# Building a nanobody against a helix with a tryptophan on it

The feature to notice on this target is a tryptophan sitting in a helix, with aspartates to one side and an arginine and an isoleucine further along. The target is the mannose-P isomerase/GMP-like beta-helix domain-containing protein from an Atribacteria bacterium, and the binder is a nanobody. Nothing below was measured: structures and binding effects alike came out of computation.

Target sequence: MEKVSNRLVVKGDFSWDDIGSWTSMERIFPQDKDGNVVQGGHEGVDTKKCVIVNDEGLIVTIGLSDLVIVSSGDIKLIYPKKREGDLKKIIKSIANNEKYKKYL

Starting nanobody: QVQLVESGGGLVQAGGSLRLSCAASGSGVRINIMGWYRQAPGKQRDFLAVIRKSGKTHYADSVKGRFTISRDNAKNTAYLQMNSLKVEDTAVYYCAAVAADPDNQLYWGQGTQVTVSS

Predicted starting complex, target first:
Amino acid sequence: MEKVSNRLVVKGDFSWDDIGSWTSMERIFPQDKDGNVVQGGHEGVDTKKCVIVNDEGLIVTIGLSDLVIVSSGDIKLIYPKKREGDLKKIIKSIANNEKYKKYL
Amino acid sequence: QVQLVESGGGLVQAGGSLRLSCAASGSGVRINIMGWYRQAPGKQRDFLAVIRKSGKTHYADSVKGRFTISRDNAKNTAYLQMNSLKVEDTAVYYCAAVAADPDNQLYWGQGTQVTVSS
């Protein structure tokens, strides 16, 4: 049986397993002429040195730099690259918030 | 330190398939992202595919639909399944990994030769 199983594309699920690895994309993935790493739909004006991961739809940026921007499922995560170490703090904050802990 | 060891390269006929493996080793190693590149003689090193710890993937347009990257996080191993190989796929294939410790350090394997004959 030679049916090739393509990888299952799971719509919009954000994975906290990728925490700490978003700037890793810059080290391994090709950058465009403005230094951006882009996966998924994006249009930008004056957008430089960003990591943009968009699982669905379009992200538009104007005049932004040095950010990680991730849109996956119901989660939008935006932070300066240099603050990636602070992501543990926000996970702890979300875990302690009855309203939002469902997003973990 | 992280060491990357590729395997699975060799000679294959056009239209054939080959599976590359890359094992990352080192005490206490945490690997954020793994990927594959290739370099043909006289050319720049070309991006092929990456796979994140979550299993999410991205591919260069030139190999979409023919190549599939996967990983086994328990073994710190990435695989590249290459189907419908063309003579133009002849190159040295390099594994790459970005480790969490120290912060986002990039490592490369020594490469494995893939030769596709017509």
């Amino acid at each position: 049986m030679e049916k090739v199983s393509n990888r299952l594309v799971v719509k919009g699920d954000f994975s906290w397993d990728d925490i700490g690895s978003w700037t890793s994309m810059e080290r391994i993935f090709p950058q465009d002429k403005d230094g951006n790493v882009v996966q998924g739909g994006h249009e930008g004006v004056d957008t430089k040195k960003c990591v943009i991961v968009n699982d669905e739809g379009l992200i538009v940026t104007i005049g932004l730099s040095d950010l990680v921007i991730v849109s996956s499922g119901d989660i939008k995560l935006i932070y300066p690259k240099k603050r990636e170490g602070d992501l543990k703090k926000i996970i702890k904050s979300i875990a302690n918030n009855e309203k939002y802990k469902k997003y973990l | 330190q992280v060491q990357l060891v590729e395997s699975g390269g060799g000679l294959v006929q056009a239209g054939g398939s080959l599976r590359l493996s890359c094992a990352a080793s080192g005490s206490g190693v945490r690997i954020n992202i793994m990927g594959w590149y290739r370099q043909a003689p006289g050319k720049q090193r070309d991006f092929l595919a990456v796979i994140r710890k979550s299993g999410k993937t991205h591919y260069a347009d030139s190999v979409k639909g023919r190549f599939t990257i996967s990983r086994d996080n328990a073994k710190n191993t990435a695989y590249l399944q290459m189907n419908s190989l063309k003579v133009e796929d002849t190159a040295v294939y390099y594994c790459a990994a970005v480790a969490a410790d120290p912060d986002n350090q990039l490592y490369w394997g020594q490469g494995t030769q893939v030769t596709v004959s017509s």

Numbering runs straight along each chain, so it won't match standard antibody schemes. The tryptophan is W22 of the target; D17 and D18 come just before it, and S24, M25, R27 and I28 follow. In the starting model, the binder's CDR2 covered the aspartate end and reached the strand residue Q39, while CDR1 and CDR3 met the stretch from S21 to I28. "The parent" means the best design so far, and every mutant is compared with it.

## CDR3 beside R27, and the edge of CDR2

Should V98L and L106V be made in CDR3, recognition of the target was predicted to deteriorate. In the parent, V98 rested against the target's S24 and I28, while L106 only came near R27. The mutant gave no pose that could be trusted, so there are no new contacts to read. Both mutations kept a greasy side chain and changed its size, so fit may have been the problem. The parent stayed as it was.

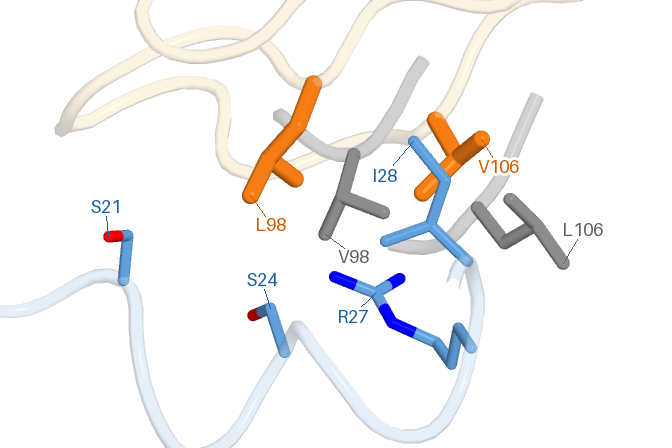
Close-up of V98L and L106V, with the old side chains gray, the new ones orange, and target residues S21, S24, R27 and I28 blue. Each close-up shows one of several predicted models, with close polar atoms joined by dashes; the description keeps to bonds found in a majority of the models.

Next to the parent, the K56R, L106Y mutant was predicted to bind the target far worse. K56, in CDR2, had its side chain hydrogen-bonded to the backbone of the target's D13 and formed a salt bridge with D55. L106 again sat near R27. No reliable pose came back. Arginine keeps lysine's positive charge, so a lost charge can't be the reason; the bulk of tyrosine at 106 may be, but the pair wasn't separated. Neither mutation was kept.

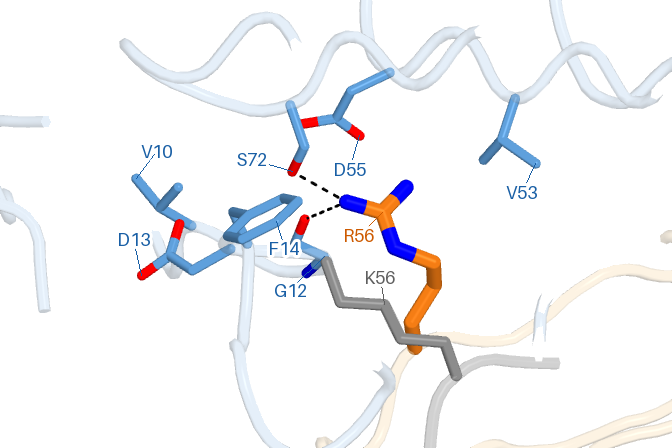
Close-up of K56R with target residues V10, G12, D13, F14, V53, D55 and S72.

Should the binder carry G35F and N104S, its affinity for the target was predicted to fall steeply. G35, in CDR1, lay close to the target's I28. N104, in CDR3, hydrogen-bonded to T23 and S24, and its backbone bonded to R27. The mutant's placement was too uncertain to show what replaced those contacts. Phenylalanine is vastly larger than glycine, so crowding near I28 is a reasonable guess. The parent was unchanged.

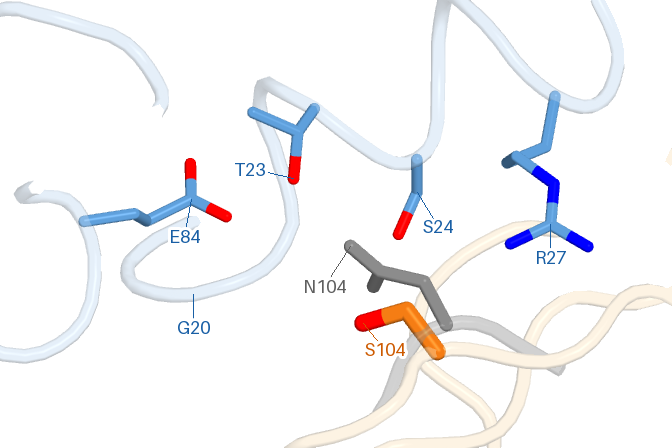
Close-up of N104S, laid onto the earlier design's pose, with target residues G20, T23, S24, R27 and E84.

With T57A and N104D in place, the target was predicted to associate with the mutant more readily than with the parent. T57, in CDR2, had no steady contact with the target, and neither did A57. At 104, the bonds to T23 and S24 went, the backbone bond to R27 stayed, and D104 added a salt bridge and close packing with R27. V98 also came up against R27. A negative aspartate facing a positive arginine probably helped, though T57A came along and its share is unknown. Both mutations went into the new parent.

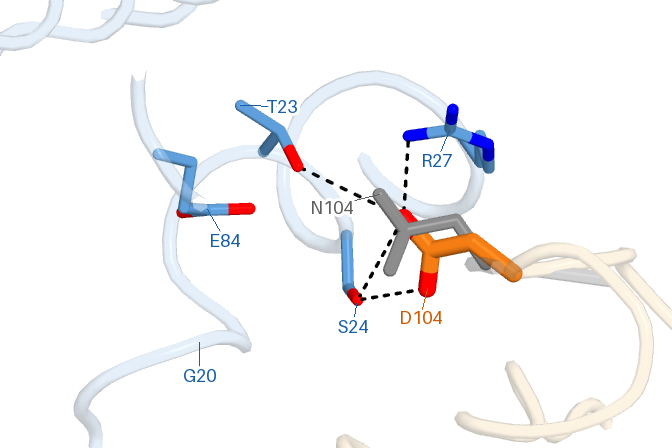
Close-up of N104D with target residues G20, T23, S24, R27 and E84.

## CDR1 and CDR2 along the helix

If the binder took on K53R and L106M, its engagement with the target was expected to be impaired. K53, in CDR2, bonded through its backbone to the target's D18, and R53 did the same. L106 now lay against I28 in the parent, and M106 touched both I28 and R27. Even R30 gained a side-chain hydrogen bond to the backbone of D17. On contacts alone this should have held up, so they don't explain the result. The parent stood.

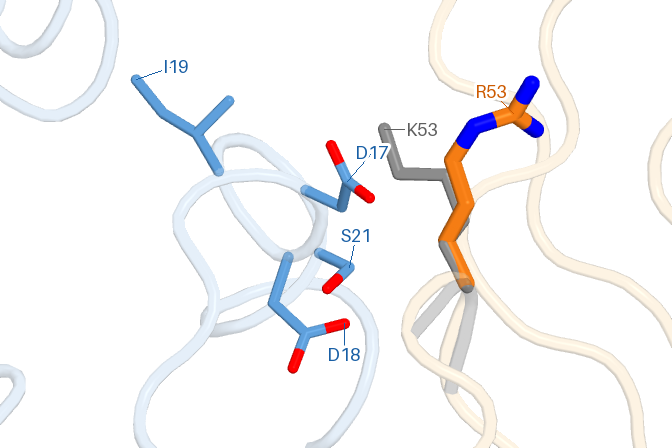
Close-up of K53R with target residues D17, D18, I19 and S21.

Applied to this binder, N32D with R52Y was predicted to be detrimental to binding the target. N32, in CDR1, had a hydrogen bond to S24; D32 kept it, added a backbone bond to S21 and sat against G20. R52, in CDR2, had paired its charge with D18 and leaned on D18 and M25. Y52 lost the salt bridge but covered D18, S21, W22 and M25. Y37 picked up packing on I28, and L106 on R27. Elsewhere, F47 left P30, H58 left M25 and V98 left I28, and those scattered losses may have outweighed the gains. Neither mutation was carried forward.

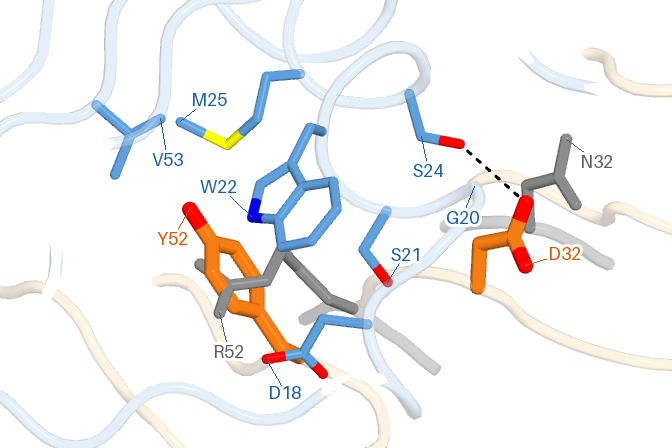
Close-up of R52Y and N32D with target residues D18, G20, S21, W22, S24, M25 and V53.

Should K56Y and D104T be made, recognition of the target was predicted to deteriorate. The side chain of K56 had been hydrogen-bonded to the backbone of D13; Y56 rested on G12 instead. T104 kept the backbone bond to R27 and made a further hydrogen bond to it, but the salt bridge was gone. Threonine has no charge to offer an arginine, which may be part of the cost, alongside whatever K56Y did. The parent kept its lysine and aspartate.

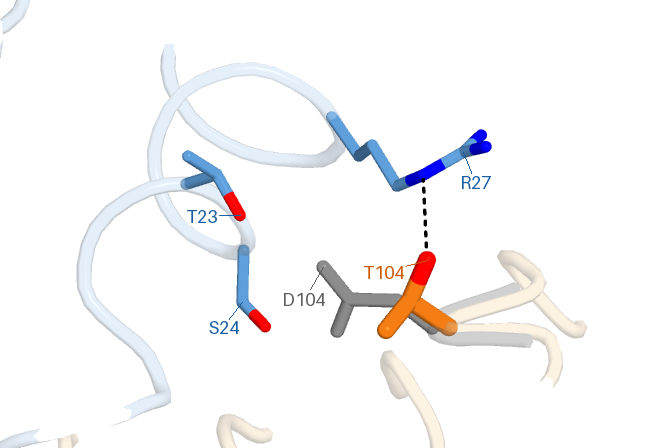
Close-up of D104T with target residues T23, S24 and R27.

Next to the parent, the M34I, V98N mutant was predicted to bind the target far worse. Position 34, in CDR1, stayed just within reach of I28 either way. V98 had been in contact with S24, R27 and I28; N98 kept S24, with a new hydrogen bond, and lost the other two. Y37 moved onto I28. Polar asparagine is a poor match for greasy I28, which probably mattered, though M34I wasn't tested alone. The parent held.

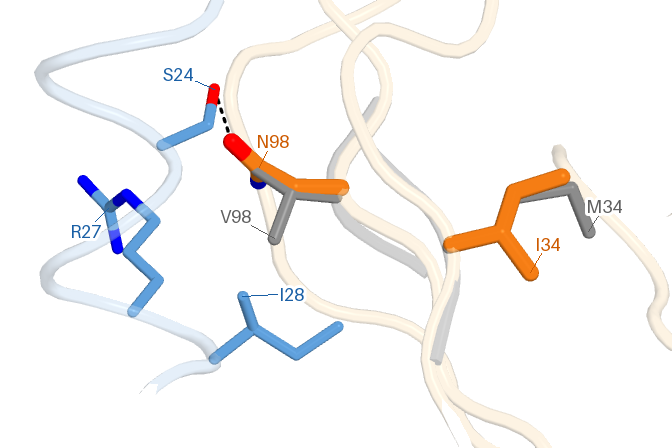
Close-up of V98N and M34I with target residues S24, R27 and I28.

Should the binder carry N32Q and K53Q, its affinity for the target was predicted to fall. Q32 did plenty: it kept the hydrogen bond to S24, added a side-chain bond to the backbone of G20, and lay against G20 and S21. Q53 lost the backbone bond to D18 and merely sat near D17 and D18. V50 gained M25, while R52 lost it, and D104 lost its salt bridge with R27. Swapping a positive lysine for neutral glutamine beside two aspartates may have hurt. The parent was retained.

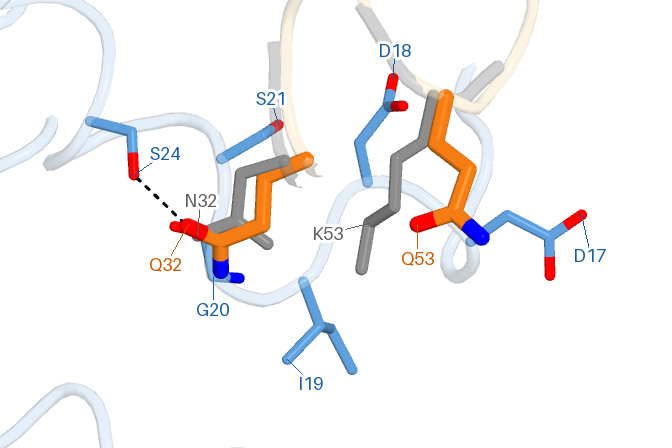
Close-up of N32Q and K53Q with target residues D17, D18, I19, G20, S21 and S24.

## The I28 patch and the Q39 strand

With I33N and V98Y in place, the target was predicted to associate far less readily with the mutant than with the parent. I33, in CDR1, had covered S24, M25 and I28, and V98 had met S24, R27 and I28. The model couldn't settle on a placement for the mutant. Asparagine is polar where isoleucine had met M25 and I28, a plausible cause, but V98Y changed the same patch. Both were dropped.

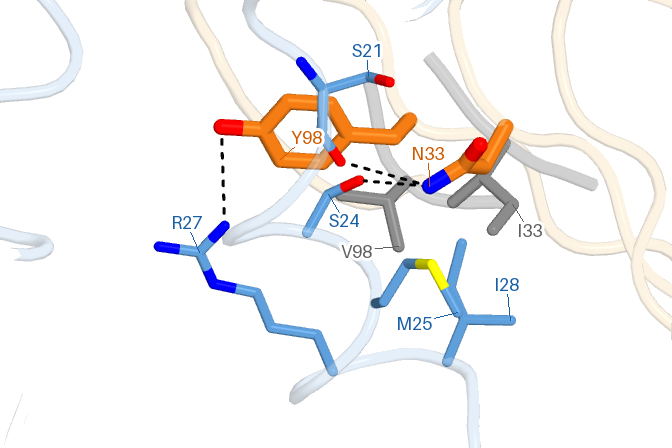
Close-up of I33N and V98Y with target residues S21, S24, M25, R27 and I28.

If the binder took on K53E and L106F, its engagement with the target was expected to be severely impaired. K53 held D18 through its backbone, and L106 lay on I28. The mutant's pose was again unreliable. Glutamate would put a negative charge near negative D18, so repulsion is a fair inference, with L106F as a possible accomplice. The parent didn't change.

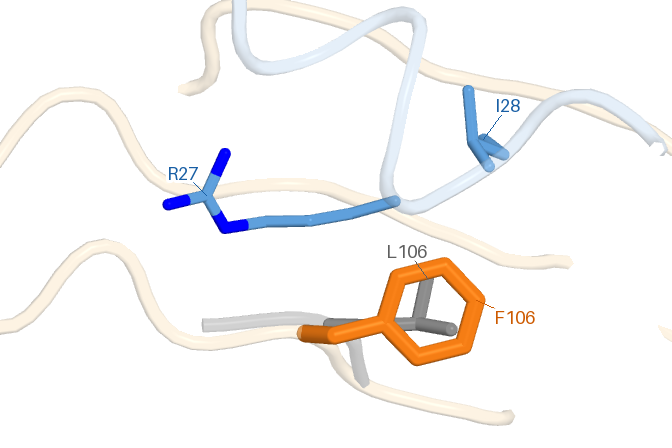
Close-up of L106F, laid onto the earlier design's pose, with target residues R27 and I28.

Applied to this binder, H58D with D104N was predicted to be detrimental to binding the target. H58, in CDR2, had packed against M25, F29 and Q39 and hydrogen-bonded to Q39; D58 kept only the packing with F29 and Q39. N104 recovered the bonds to T23 and S24 and kept the backbone bond to R27, without the salt bridge. Y37 gained I28, but R52 let go of M25 and L106 of I28. The missing charge opposite R27 may have counted, but H58D changed at the same time. Neither mutation was adopted.

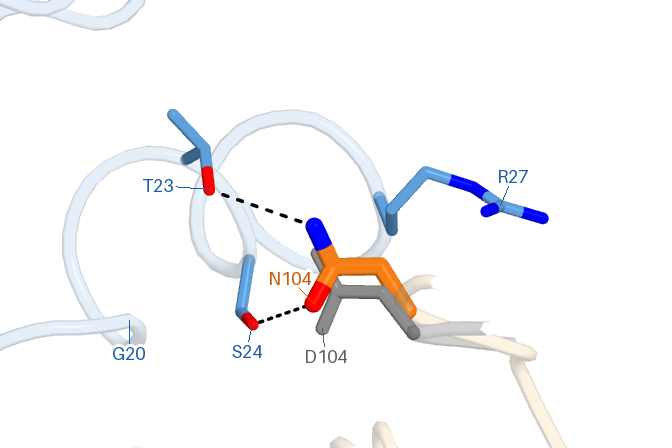
Close-up of D104N with target residues G20, T23, S24 and R27.

Should N32L and H58F be made, recognition of the target was predicted to improve. L32 gave up the hydrogen bond to S24 and just skimmed G20, S21 and S24. F58 lost M25 and the hydrogen bond to Q39, but stayed packed on F29 and Q39. Around them, I33 reached S21, R52 hydrogen-bonded to Q39, and the backbone of D103 bonded to R27. V98 lost S24, and D104 lost its salt bridge with R27. One aromatic ring against another, F58 on F29, may have helped, though N32L can't be ruled in or out. Both joined the parent.

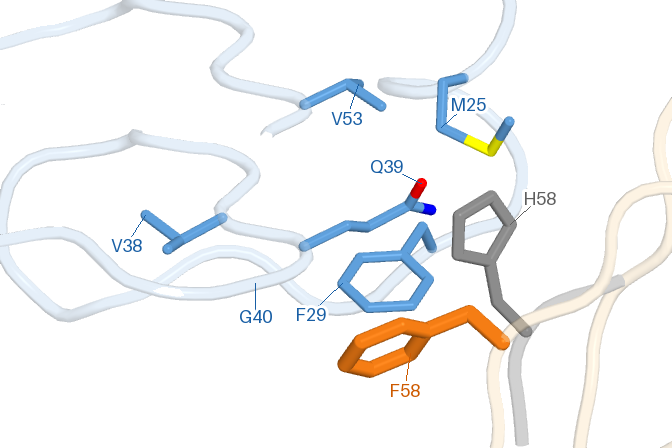
Close-up of H58F with target residues M25, F29, V38, Q39, G40 and V53.

Next to this new parent, the K56T, V98Y mutant was predicted to bind the target far worse. K56 now had salt bridges with both D13 and D55 and packed on D13, while V98 touched R27 and I28. No dependable pose emerged. Threonine has no charge to pair with those aspartates, which could explain part of the drop. V98Y was there too, as it had been in an earlier failure. The parent was left alone.

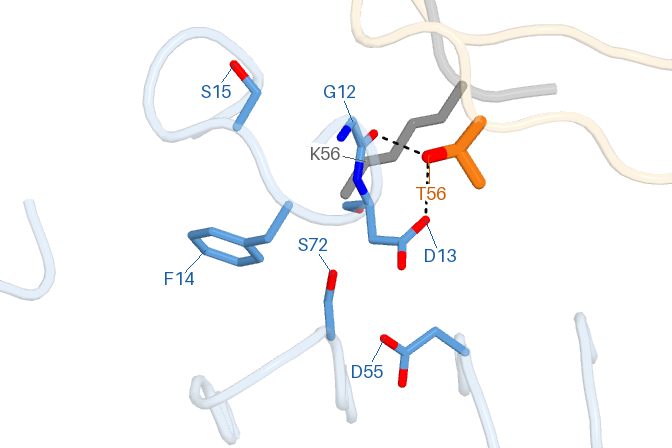
Close-up of K56T with target residues G12, D13, F14, S15, D55 and S72.

## CDR2 over D18 and W22

Should the binder carry G35D and S54D, its affinity for the target was predicted to fall sharply. G35 lay near I28. S54, in CDR2, held D18 twice, through its backbone and through another hydrogen bond. The mutant had no trustworthy pose. Aspartate at 54 would set one negative charge against another, a likely problem, though G35D wasn't separated from it. Neither was kept.

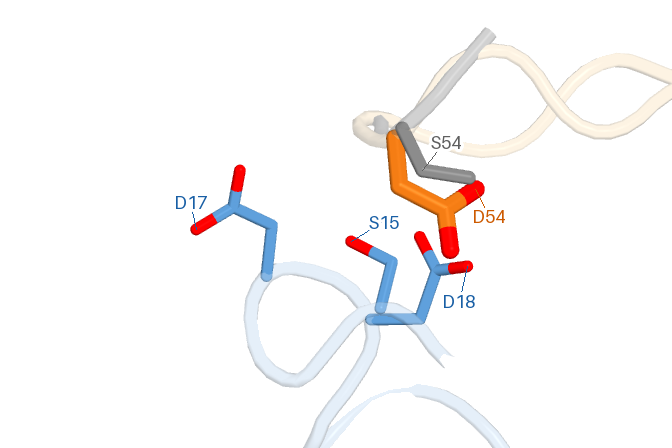
Close-up of S54D, laid onto the earlier design's pose, with target residues S15, D17 and D18.

With R52E and S54N in place, the target was predicted to associate far less readily with the mutant than with the parent. R52 had a salt bridge to D18, packing on D18 and M25, and a hydrogen bond to Q39. E52 left two negative charges close together. N54 kept a hydrogen bond to D18 but not the backbone one. The whole pose shifted: F58 gained M25, I33 lost S21, and K56 lost its salt bridge with D55. Repulsion between E52 and D18 probably contributed. The parent remained.

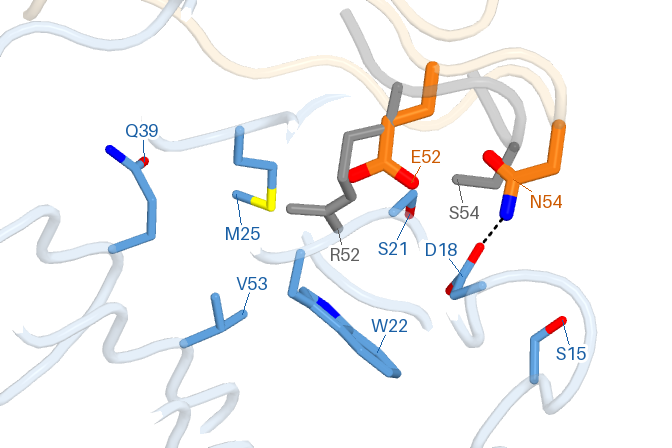
Close-up of R52E and S54N with target residues S15, D18, S21, W22, M25, Q39 and V53.

If the binder took on S54R and A97Y, its engagement with the target was expected to be severely impaired. R54 formed a salt bridge with D17 and rested on S15, but both bonds to D18 were gone. A97, in CDR3, had been near I28; Y97 found no steady contact. L32 gained S21, Y37 gained I28 and R52 bonded to S21, while I33 lost S21, R52 lost Q39 and K56 lost D55. Both mutations put a large side chain where a small one had been, which may have disturbed the fit. The parent survived.

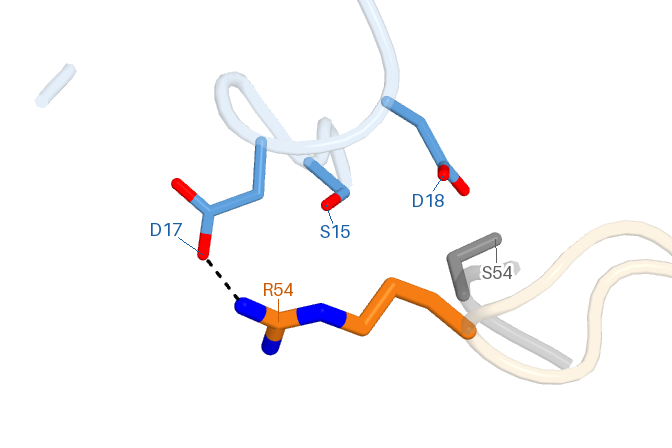
Close-up of S54R with target residues S15, D17 and D18.

Applied to this binder, I33F with G35N was predicted to be strongly detrimental to binding the target. I33 had touched S21, S24, M25 and I28, with G35 close to I28. The model offered no convincing pose. Phenylalanine is still greasy, so size looks a likelier culprit than polarity at 33, and G35N also added bulk. Both were discarded.

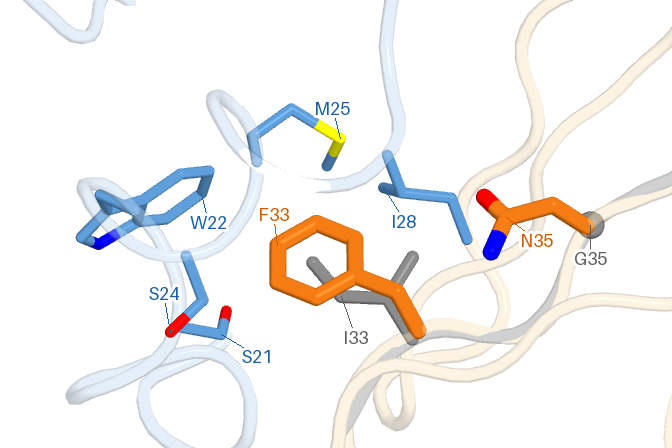
Close-up of I33F and G35N, laid onto the earlier design's pose, with target residues S21, W22, S24, M25 and I28.

Should V50A and R52L be made, recognition of the target was predicted to improve. A50, in CDR2, kept F29 but lost I28. L52 gave up the salt bridge with D18, the bond to Q39 and the packing on M25, and lay against D18 and W22 instead. F58 picked up M25, while I33 lost S21. Greasy leucine suits W22's large aromatic surface, which may have repaid the lost charge pair, but V50A wasn't isolated. Both mutations entered the parent.

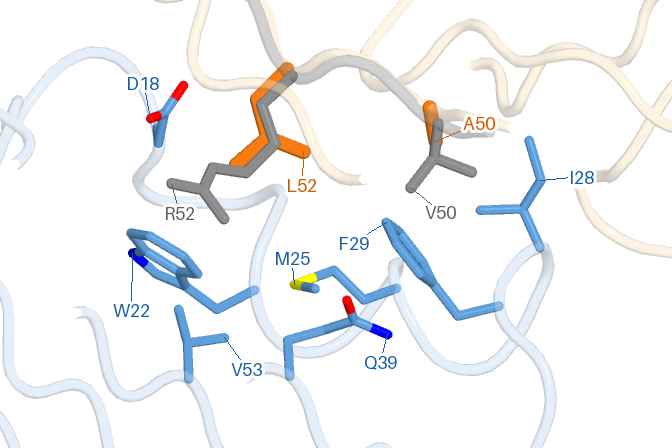
Close-up of R52L and V50A with target residues D18, W22, M25, I28, F29, Q39 and V53.

## The assembled interface

That last mutant was the best overall, and it was predicted to bind far better than the starting nanobody. It carried N32L, V50A, R52L, T57A, H58F and N104D, and its pose was modelled with confidence.

Best design: QVQLVESGGGLVQAGGSLRLSCAASGSGVRILIMGWYRQAPGKQRDFLAAILKSGKAFYADSVKGRFTISRDNAKNTAYLQMNSLKVEDTAVYYCAAVAADPDDQLYWGQGTQVTVSS

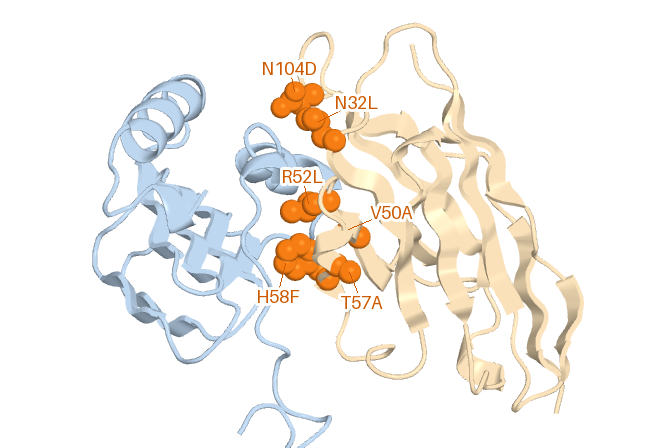
The whole complex, with the target pale blue, the binder pale orange, and the side chains that differ from the start shown as orange spheres.

## What this target wants from a binder

The predictions favor a greasy core around I28, with I33, V98 and L106 left alone. Polar or larger replacements at 33 and 98 all fared worse, as did every change at 106, though always alongside a second mutation. G35 should stay glycine: three bulkier residues there all came with large predicted losses.

At the aspartate end, small S54 is favored for its paired bonds to D18, and lysine for 53 and 56. Charge alone isn't enough, since arginine did no better at either lysine position. Avoid acids facing D18. Position 52 is the surprise: leucine against W22 was favored over arginine's salt bridge, while tyrosine and glutamate were not, with the usual doubt about partners.

Phenylalanine at 58 is favored against F29, M25, Q39 and V53. Aspartate at 104 is favored near R27, although in the best model it held R27 through its backbone and bonded to S24, with no salt bridge. L32, A50 and A57 arrived in winning pairs, so their own worth remains open.